Fitting a nanobody to the polar loops of PemK

A surface made largely of loops and charged side chains is awkward to bind. Its polar groups are already comfortable in water, and a partner has to replace the hydrogen bonds it displaces while finding enough nonpolar surface to cover. That was the problem at this site on the bacterial growth inhibitor PemK, where lysines, arginines and a few hydrophobic residues lay across loops and neighboring strands.

The PemK sequence was: MRRGDIILCALQGDYGKPRPAVVVQTDIVNETHESITLCPLTTHLIDASLFRISILPGKQSGLKQTSQVMVDKITSQKRVKLREKIGELTIDQLKKINAALRFWQDLN

The starting binder was a 120-residue nanobody: QVQLVESGGGLVQPGGSLRLSCAASGFTLSDYAMSWVRQAPGEGFEWVSSIDIGGTTEDGDSAKGRFTTSRDDAKNTLYLQMSNLQPEDTGVYYCATDDDYSLDRESSSWGQGTQVTVSS

Nothing here was measured: the structures were computed, and every binding outcome was inferred from them. Residues are numbered sequentially along each chain, without an antibody numbering scheme.

In the starting model, the nanobody's framework residues Phe45, Trp47 and Trp110 gathered around PemK's Tyr15. Among its three binding loops, CDR2 and CDR3 supplied the other contacts, including salt bridges from Asp98 to PemK's Lys17 and Arg19. A script chose swaps in the nanobody, and each candidate was compared with the working design, the best one so far.

The first candidate put phenylalanine in place of Asp52, which grazed PemK's Lys64, and tryptophan in place of Leu103, which rested on its Tyr15. Predicted binding was essentially unchanged, so the starting design stayed. Phe52 lay against the target's Lys64 and Gln65, while Trp103 reached a different patch that included Leu11, Leu38 and Pro40. The added contact brought no evident advantage.

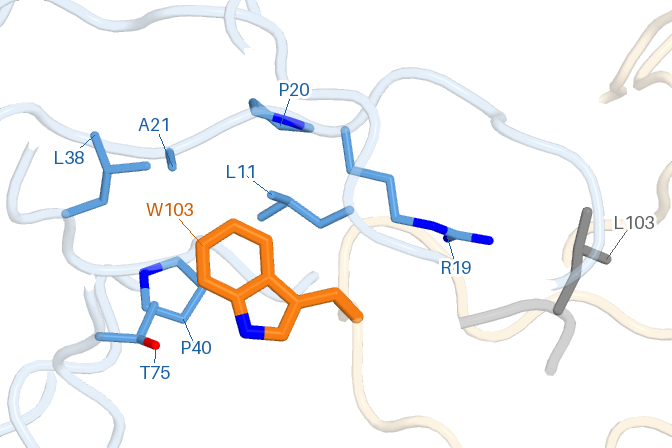
Leu103 (old side chain, gray) and Trp103 (new, orange) near PemK's Leu11, Arg19, Leu38 and Pro40 (blue), with the old binder laid onto the new pose. In every panel, a dashed line is a polar contact in that particular model; the text follows the consensus of the predictions, so the two can differ.

Next came tryptophan in place of Ile53 and tyrosine in place of Glu58, both in CDR2. Ile53 had only brushed PemK's Gln65, and Glu58 its Lys17 and Pro18. The pair was predicted to boost binding greatly and became the working design. The pose shifted, with Trp53 settling on the target's Lys64 and Gln65 and Tyr58 hydrogen bonding to Lys64. Broad rings may have suited the long carbon stems of those polar side chains, though neither swap could be credited separately.

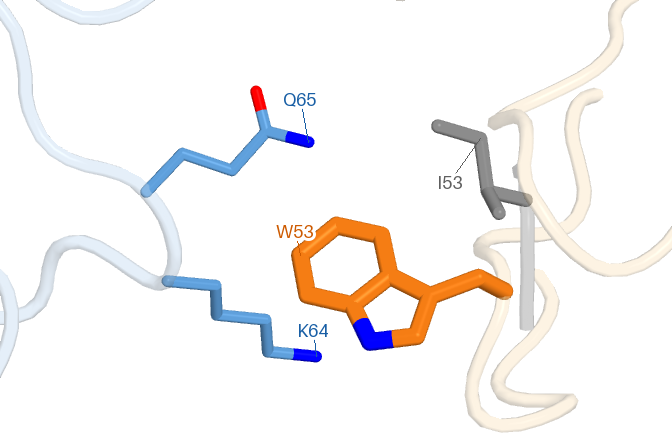
Tryptophan in place of Ile53, with PemK's Lys64 and Gln65.

The third candidate placed asparagine at Thr28, aspartate at Gly54 and histidine at Ser102. Of the old residues, only Ser102 had a steady contact, a hydrogen bond to PemK's Asp14. This set was predicted to diminish binding. Asp54 formed a salt bridge with the target's Lys64, but His102 made only glancing contacts, and the neighboring Asp100 and Tyr101 lost hydrogen bonds to the target. Disturbing CDR3 may have outweighed the new charge pair.

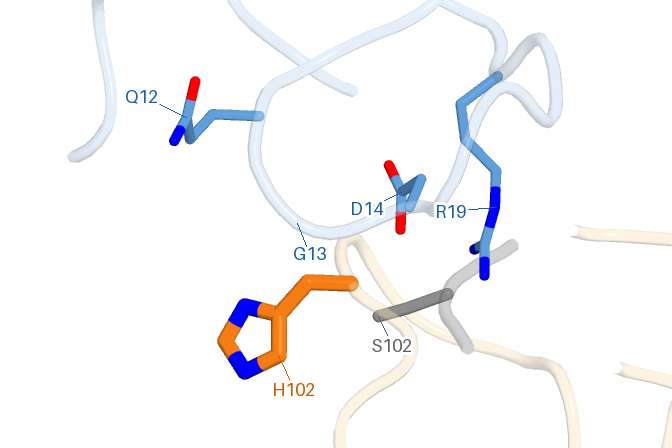
Histidine in place of Ser102, with PemK's Gln12, Gly13, Asp14 and Arg19.

Threonine then went in place of Ser107, a CDR3 residue with no steady target contact. The swap was predicted to boost binding and was carried forward. Thr107 also stayed clear of PemK. Elsewhere, the nanobody's Thr56 gained a hydrogen bond to the target's Lys64, while Asp100 lost its bonds to Thr42, Thr43 and His44. These contacts did not readily explain the gain, which may have come through loop shape.

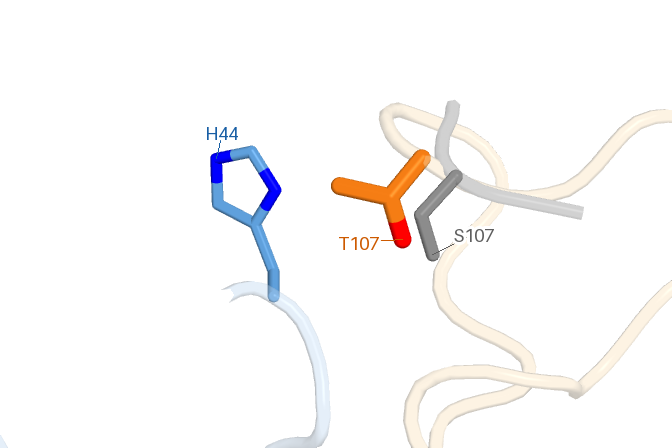
Threonine in place of Ser107, with PemK's His44.

Another candidate used glutamate in place of Asp52 and glutamine in place of both Asp100 and Asp104. Asp52 had a salt bridge with PemK's Lys64, while the other two lightly touched the regions around its Thr43 and Asp14, respectively. Together the swaps were predicted to diminish binding. Glu52 kept the bridge, Gln100 met the target's His44, and Gln104 bonded to the backbone of its Gln12. However, the nanobody's Thr56, Tyr101 and Ser102 lost hydrogen bonds, perhaps because the longer side chains unsettled their neighbors.

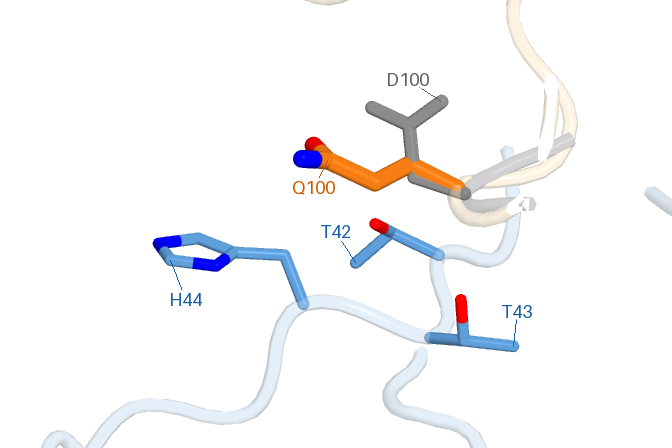
Glutamine in place of Asp100, with PemK's Thr42, Thr43 and His44.

Within CDR3, serine replaced Asp99, alanine replaced Ser102 and proline replaced Arg105. The originals had, in turn, a backbone hydrogen bond to PemK's Thr43, a hydrogen bond to its Asp14 and a faint contact with its Tyr15. Binding was predicted to diminish sharply. Ser99 kept the backbone bond and Asp100 recovered its earlier bonds, but Ala102 had no hydroxyl to offer the target's Asp14. That loss, or proline's constraint on the loop, could have contributed.

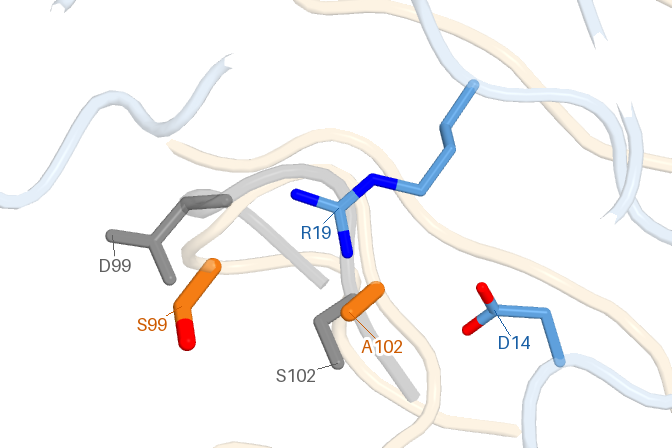
Alanine in place of Ser102 and serine in place of Asp99, with PemK's Asp14 and Arg19.

In CDR1, tryptophan went in place of Ala33, which had no steady contact with PemK. The predicted effect was to diminish binding greatly. Trp33 only skimmed the target's Lys17 and Pro18, while the nanobody's Asp52 and Thr56 both let go of Lys64. In this setting, the bulky ring may have displaced CDR2 while gaining little itself.

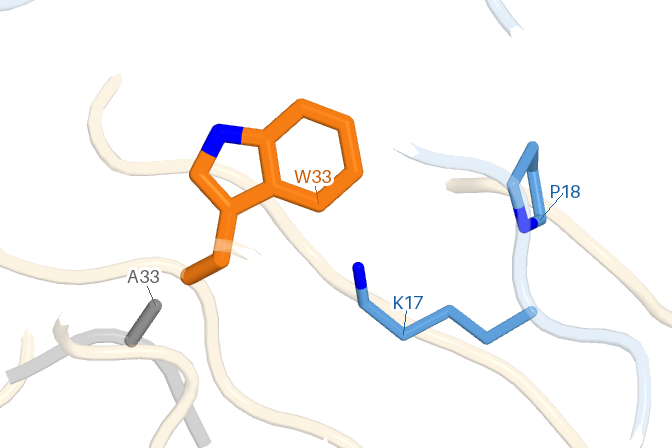
Tryptophan in place of Ala33, with PemK's Lys17 and Pro18.

The following candidate had methionine in place of Ala33, tyrosine in place of Trp53 and serine in place of Asp104. Ala33 had stood clear, Trp53 had rested on PemK's Gln65, and Asp104 had brushed its Gly13 and Asp14. These swaps were predicted to diminish binding substantially. Tyr53 stayed on Gln65 and bonded to the backbone of Lys64, but Met33 hardly reached the target's Lys17 and Ser104 added nothing. The nanobody's Thr56 again lost Lys64, possibly another sign of crowding near position 33.

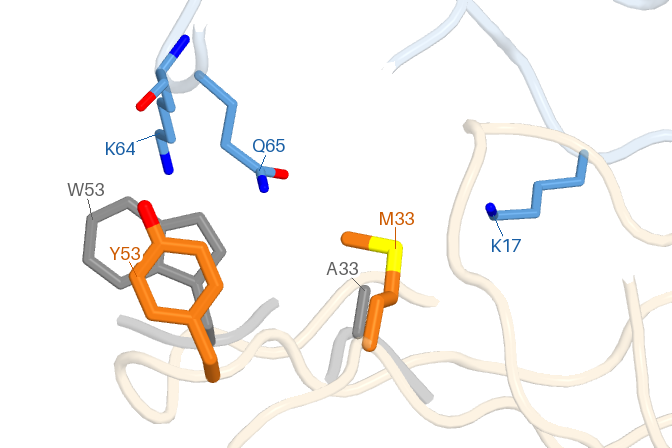
Tyrosine in place of Trp53 and methionine in place of Ala33, with PemK's Lys17, Lys64 and Gln65.

Histidine in place of Ser102, the partner of PemK's Asp14, was then tried alone. It was predicted to diminish binding by a wide margin. His102 preserved the hydrogen bond, yet Asp52 and Thr56 lost their links to the target's Lys64, and Tyr101 lost its backbone bond to Lys17. Fitting the larger ring apparently came at a cost elsewhere.

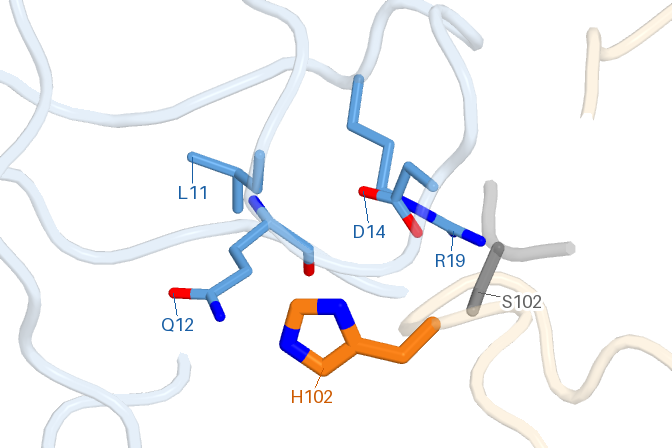
Histidine in place of Ser102, with PemK's Leu11, Gln12, Asp14 and Arg19.

The tenth candidate put tryptophan at Asp99, glycine at Asp100 and phenylalanine at Leu103. Asp99 had bonded through its backbone to PemK's Thr43, and Asp100 had loosely touched the same region. Leu103 had lain against the target's Asp14, Tyr15 and Lys17, with a backbone bond to Asp14. The combination was predicted to diminish binding severely. Trp99 added contact with the target's His44 and Gly100 bonded to Lys17, but Phe103 retained only Tyr15, and CDR2 lost bonds to Lys64. The remodelled CDR3 probably seated less well.

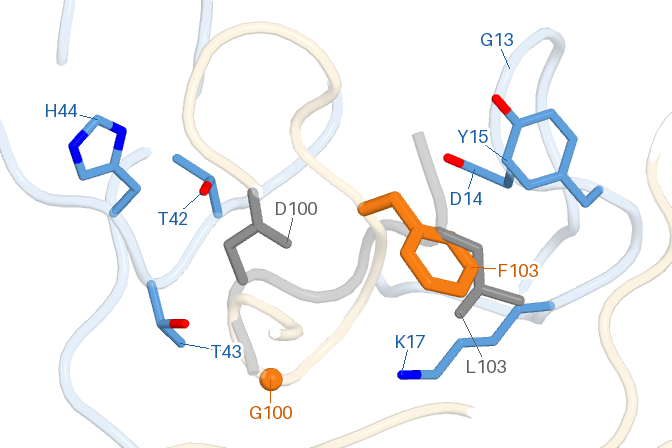
Phenylalanine in place of Leu103 and glycine in place of Asp100, with PemK's Asp14, Tyr15, Lys17 and Thr43.

Tryptophan in place of Ala33 and histidine in place of Ser102 then appeared together, along with alanine in place of Met34. Neither Ala33 nor Met34 had a steady target contact, while Ser102 bonded to PemK's Asp14. The trio was predicted to boost binding and became the working design. Trp33 now lay on the target's Lys17, although His102 only grazed Asp14 and Arg19. The nanobody's Tyr58 reached PemK's Leu8, and Asp59 and Asp99 gained hydrogen bonds to Arg83 and His44, respectively. Trimming the normally buried Met34 may have let CDR1 accommodate tryptophan. That swap was never tested alone, but two swaps that had each fared badly were clearly acceptable in this combination.

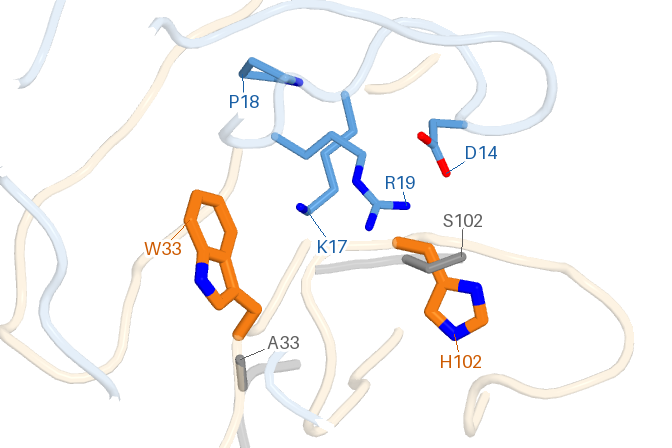
Histidine in place of Ser102 and tryptophan in place of Ala33, with PemK's Asp14, Lys17, Pro18 and Arg19.

Leucine next took the place of Tyr101. The tyrosine had nestled among PemK's Arg19, Pro20, Leu41, Thr42, Thr43 and Ser67, hydrogen bonding to Ser67 and, through its backbone, to Lys17. The swap was predicted to diminish binding drastically. No reliable pose emerged, so new contacts could not be assigned. Leucine lacks both the flat ring and the hydroxyl that seemed to suit this partly polar hollow.

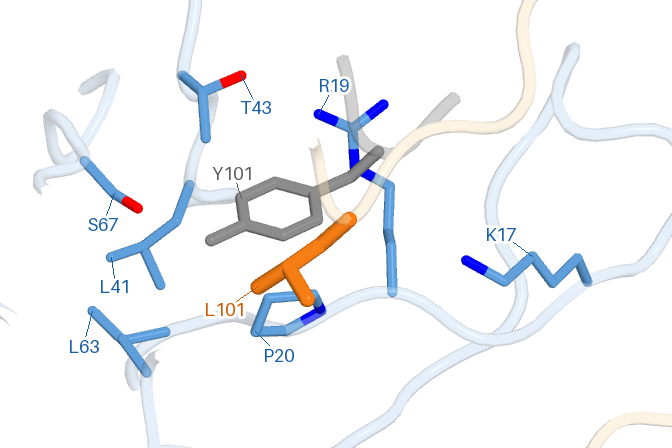
Leucine in place of Tyr101, with PemK's Lys17, Arg19, Pro20, Leu41, Thr43 and Ser67.

Back in CDR2, serine replaced Trp53, which covered PemK's Thr43 and Gln65, and proline replaced Gly54, which skimmed its Lys64. The pair was predicted to diminish binding. Pro54 leaned on Lys64, but Ser53 made no steady contact. A small side chain probably could not span the surface that tryptophan had covered.

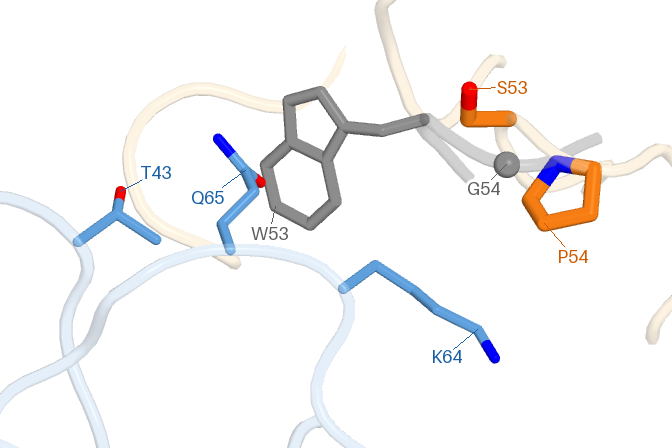
Serine in place of Trp53 and proline in place of Gly54, with PemK's Thr43, Lys64 and Gln65.

Asparagine was then placed at Leu103, which sat against PemK's Tyr15 and Lys17 and had a backbone bond to its Asp14. Binding was predicted to diminish greatly, and the complex could not be modelled with confidence. Asparagine is close to leucine in size, so its polarity was a likely problem beside an aromatic ring and a lysine's carbon stem.

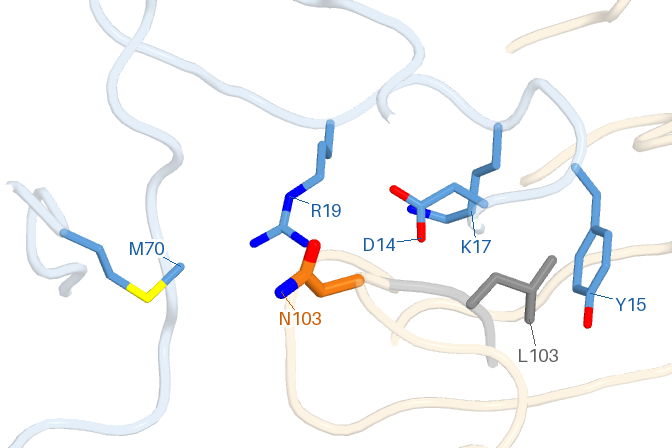
Asparagine in place of Leu103, laid onto the earlier design's pose, with PemK's Asp14, Tyr15, Lys17, Arg19 and Met70.

The fifteenth candidate combined tyrosine in place of Asp52, glutamine in place of Asp59 and leucine in place of Tyr101. The old residues had supplied the salt bridge to PemK's Lys64, a backbone bond to its Arg83 and the contacts running from its Arg19 to Ser67. The set was predicted to diminish binding heavily. Gln59 kept its bond, but Tyr52 had no steady contact, and Leu101 touched only the target's Leu41, Thr42 and Thr43. Although the nanobody's Asp31 took over the bridge to Lys64, the poorly filled hollow probably remained costly.

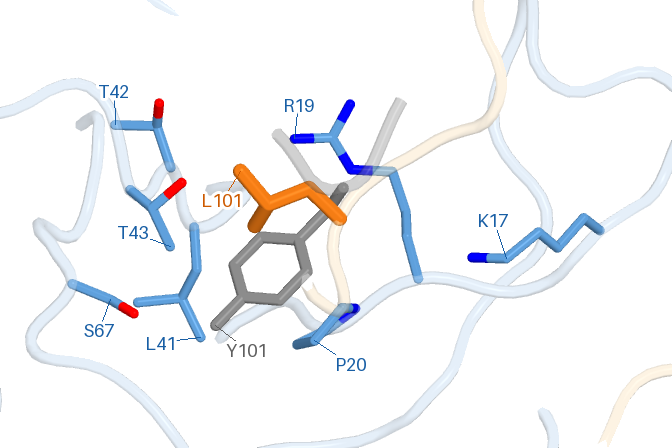
Leucine in place of Tyr101, with PemK's Arg19, Pro20, Leu41, Thr42, Thr43 and Ser67.

Asparagine then replaced Trp53, methionine replaced Tyr58 and valine replaced Asp104. Trp53 had covered PemK's Thr43 and Gln65, Tyr58 had rested on its Leu8, and Asp104 had grazed its Tyr15. These swaps were predicted to diminish binding steeply. Asn53 and Val104 held no steady contacts, Met58 lay on the target's Pro18 instead, and Trp33 came off Lys17. Removing both CDR2 rings plausibly loosened that side of the interface.

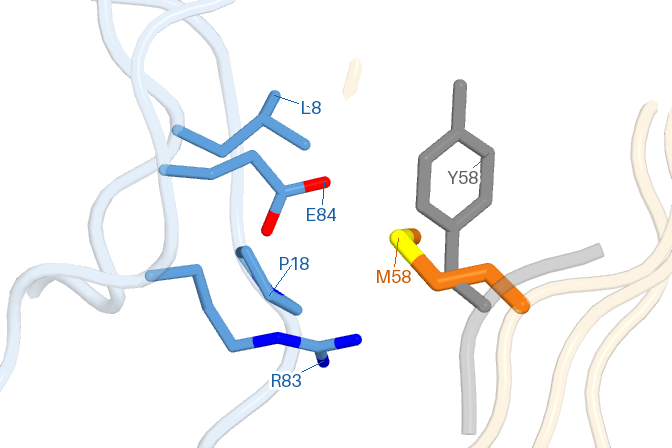
Methionine in place of Tyr58, with PemK's Leu8, Pro18, Arg83 and Glu84.

A further candidate put aspartate at Gly54, serine at Asp98 and proline at Arg105. Gly54 had brushed PemK's Lys64, Asp98 no longer had a steady contact, and Arg105 had a backbone bond to the target's Tyr15. The three were predicted to diminish binding. Asp54 formed a salt bridge with Lys64 and Ser98 stayed clear, but Pro105 lost the backbone bond, and Tyr58 and Asp59 left the target's Leu8 and Arg83. A second acid beside Lys64 apparently could not offset those losses.

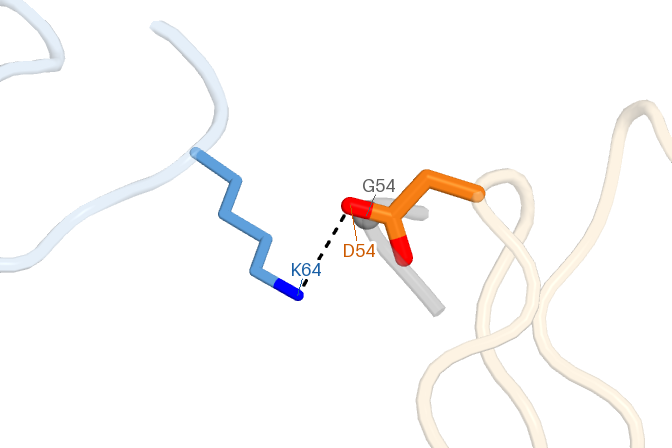
Aspartate in place of Gly54, with PemK's Lys64.

Glutamine in place of Trp53 was next paired with alanine in place of Asp100. Trp53 had lain on PemK's Thr43 and Gln65, while Asp100 had touched its His44 and bonded to Thr42 and the backbone of Thr43. The pair was predicted to diminish binding greatly. Gln53 hydrogen bonded to Gln65, but Ala100 scarcely reached Thr43, and Leu103 lost its backbone bond to the target's Asp14. Giving up both the ring and the carboxylate likely weakened the hold around Thr43.

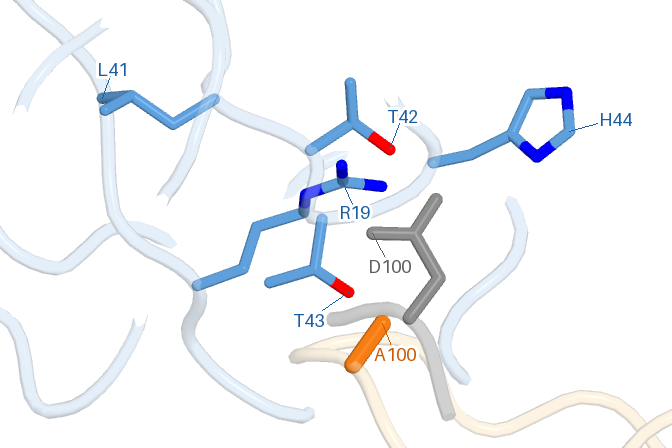
Alanine in place of Asp100, with PemK's Arg19, Leu41, Thr42, Thr43 and His44.

Arginine went in place of Tyr58, which rested on PemK's Leu8. This swap was predicted to diminish binding. Arg58 kept that contact and added a salt bridge to the target's Glu84, but Asp52 lost its bridge to Lys64 and Trp33 moved from Lys17 to Leu8. The new charge pair seemed to come at the expense of a better arrangement.

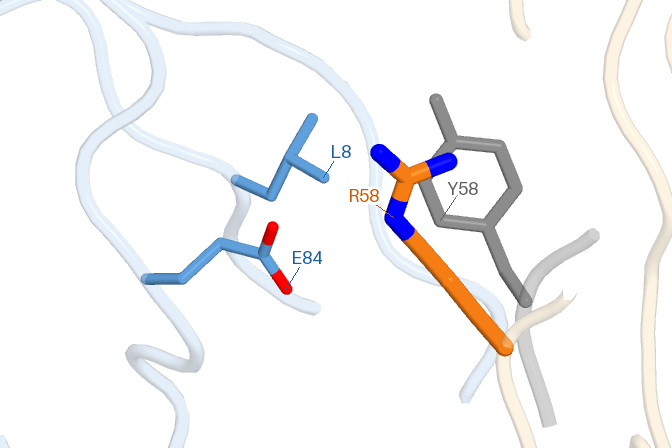
Arginine in place of Tyr58, with PemK's Leu8 and Glu84.

The best design overall was the eleventh candidate, carrying Trp33, Ala34, Trp53, Tyr58, His102 and Thr107. Together these swaps were predicted to boost binding greatly over the start, and the interface was modelled with confidence.

Its sequence was: QVQLVESGGGLVQPGGSLRLSCAASGFTLSDYWASWVRQAPGEGFEWVSSIDWGGTTYDGDSAKGRFTTSRDDAKNTLYLQMSNLQPEDTGVYYCATDDDYHLDRETSSWGQGTQVTVSS

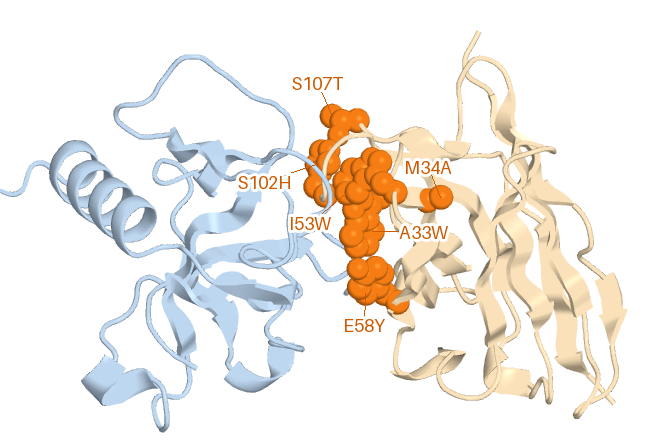
The final complex, with PemK in pale blue, the nanobody in pale orange and the side chains that differ from the start as orange spheres.

For this target, the predictions favored two CDR3 anchors: tyrosine at 101, filling the hollow by PemK's Pro20 and Leu41 and bonding to Ser67, and a nonpolar residue at 103, preferably leucine, against Tyr15 and Lys17. Framework Phe45, Trp47 and Trp110 completed the setting for the target's Tyr15. In CDR2, the favored arrangement had tryptophan at 53 over PemK's Thr43 and Gln65, tyrosine at 58 on Leu8, and Asp52 and Thr56 holding Lys64. The nanobody's Asp99 and Asp100 provided polar partners for the target's Thr42 to His44 stretch, though their individual worth was not isolated.

The predictions argued against leucine at 101 and asparagine at 103, and, less directly, against small polar residues at 53 and proline at 105. Tryptophan at 33 and histidine at 102 were favored only together and alongside alanine at 34. New salt bridges repeatedly failed to improve predicted binding when other contacts gave way, so the models favored covering PemK's exposed side chains with aromatic rings while keeping the hold on its Tyr15, Lys17 and Lys64 intact.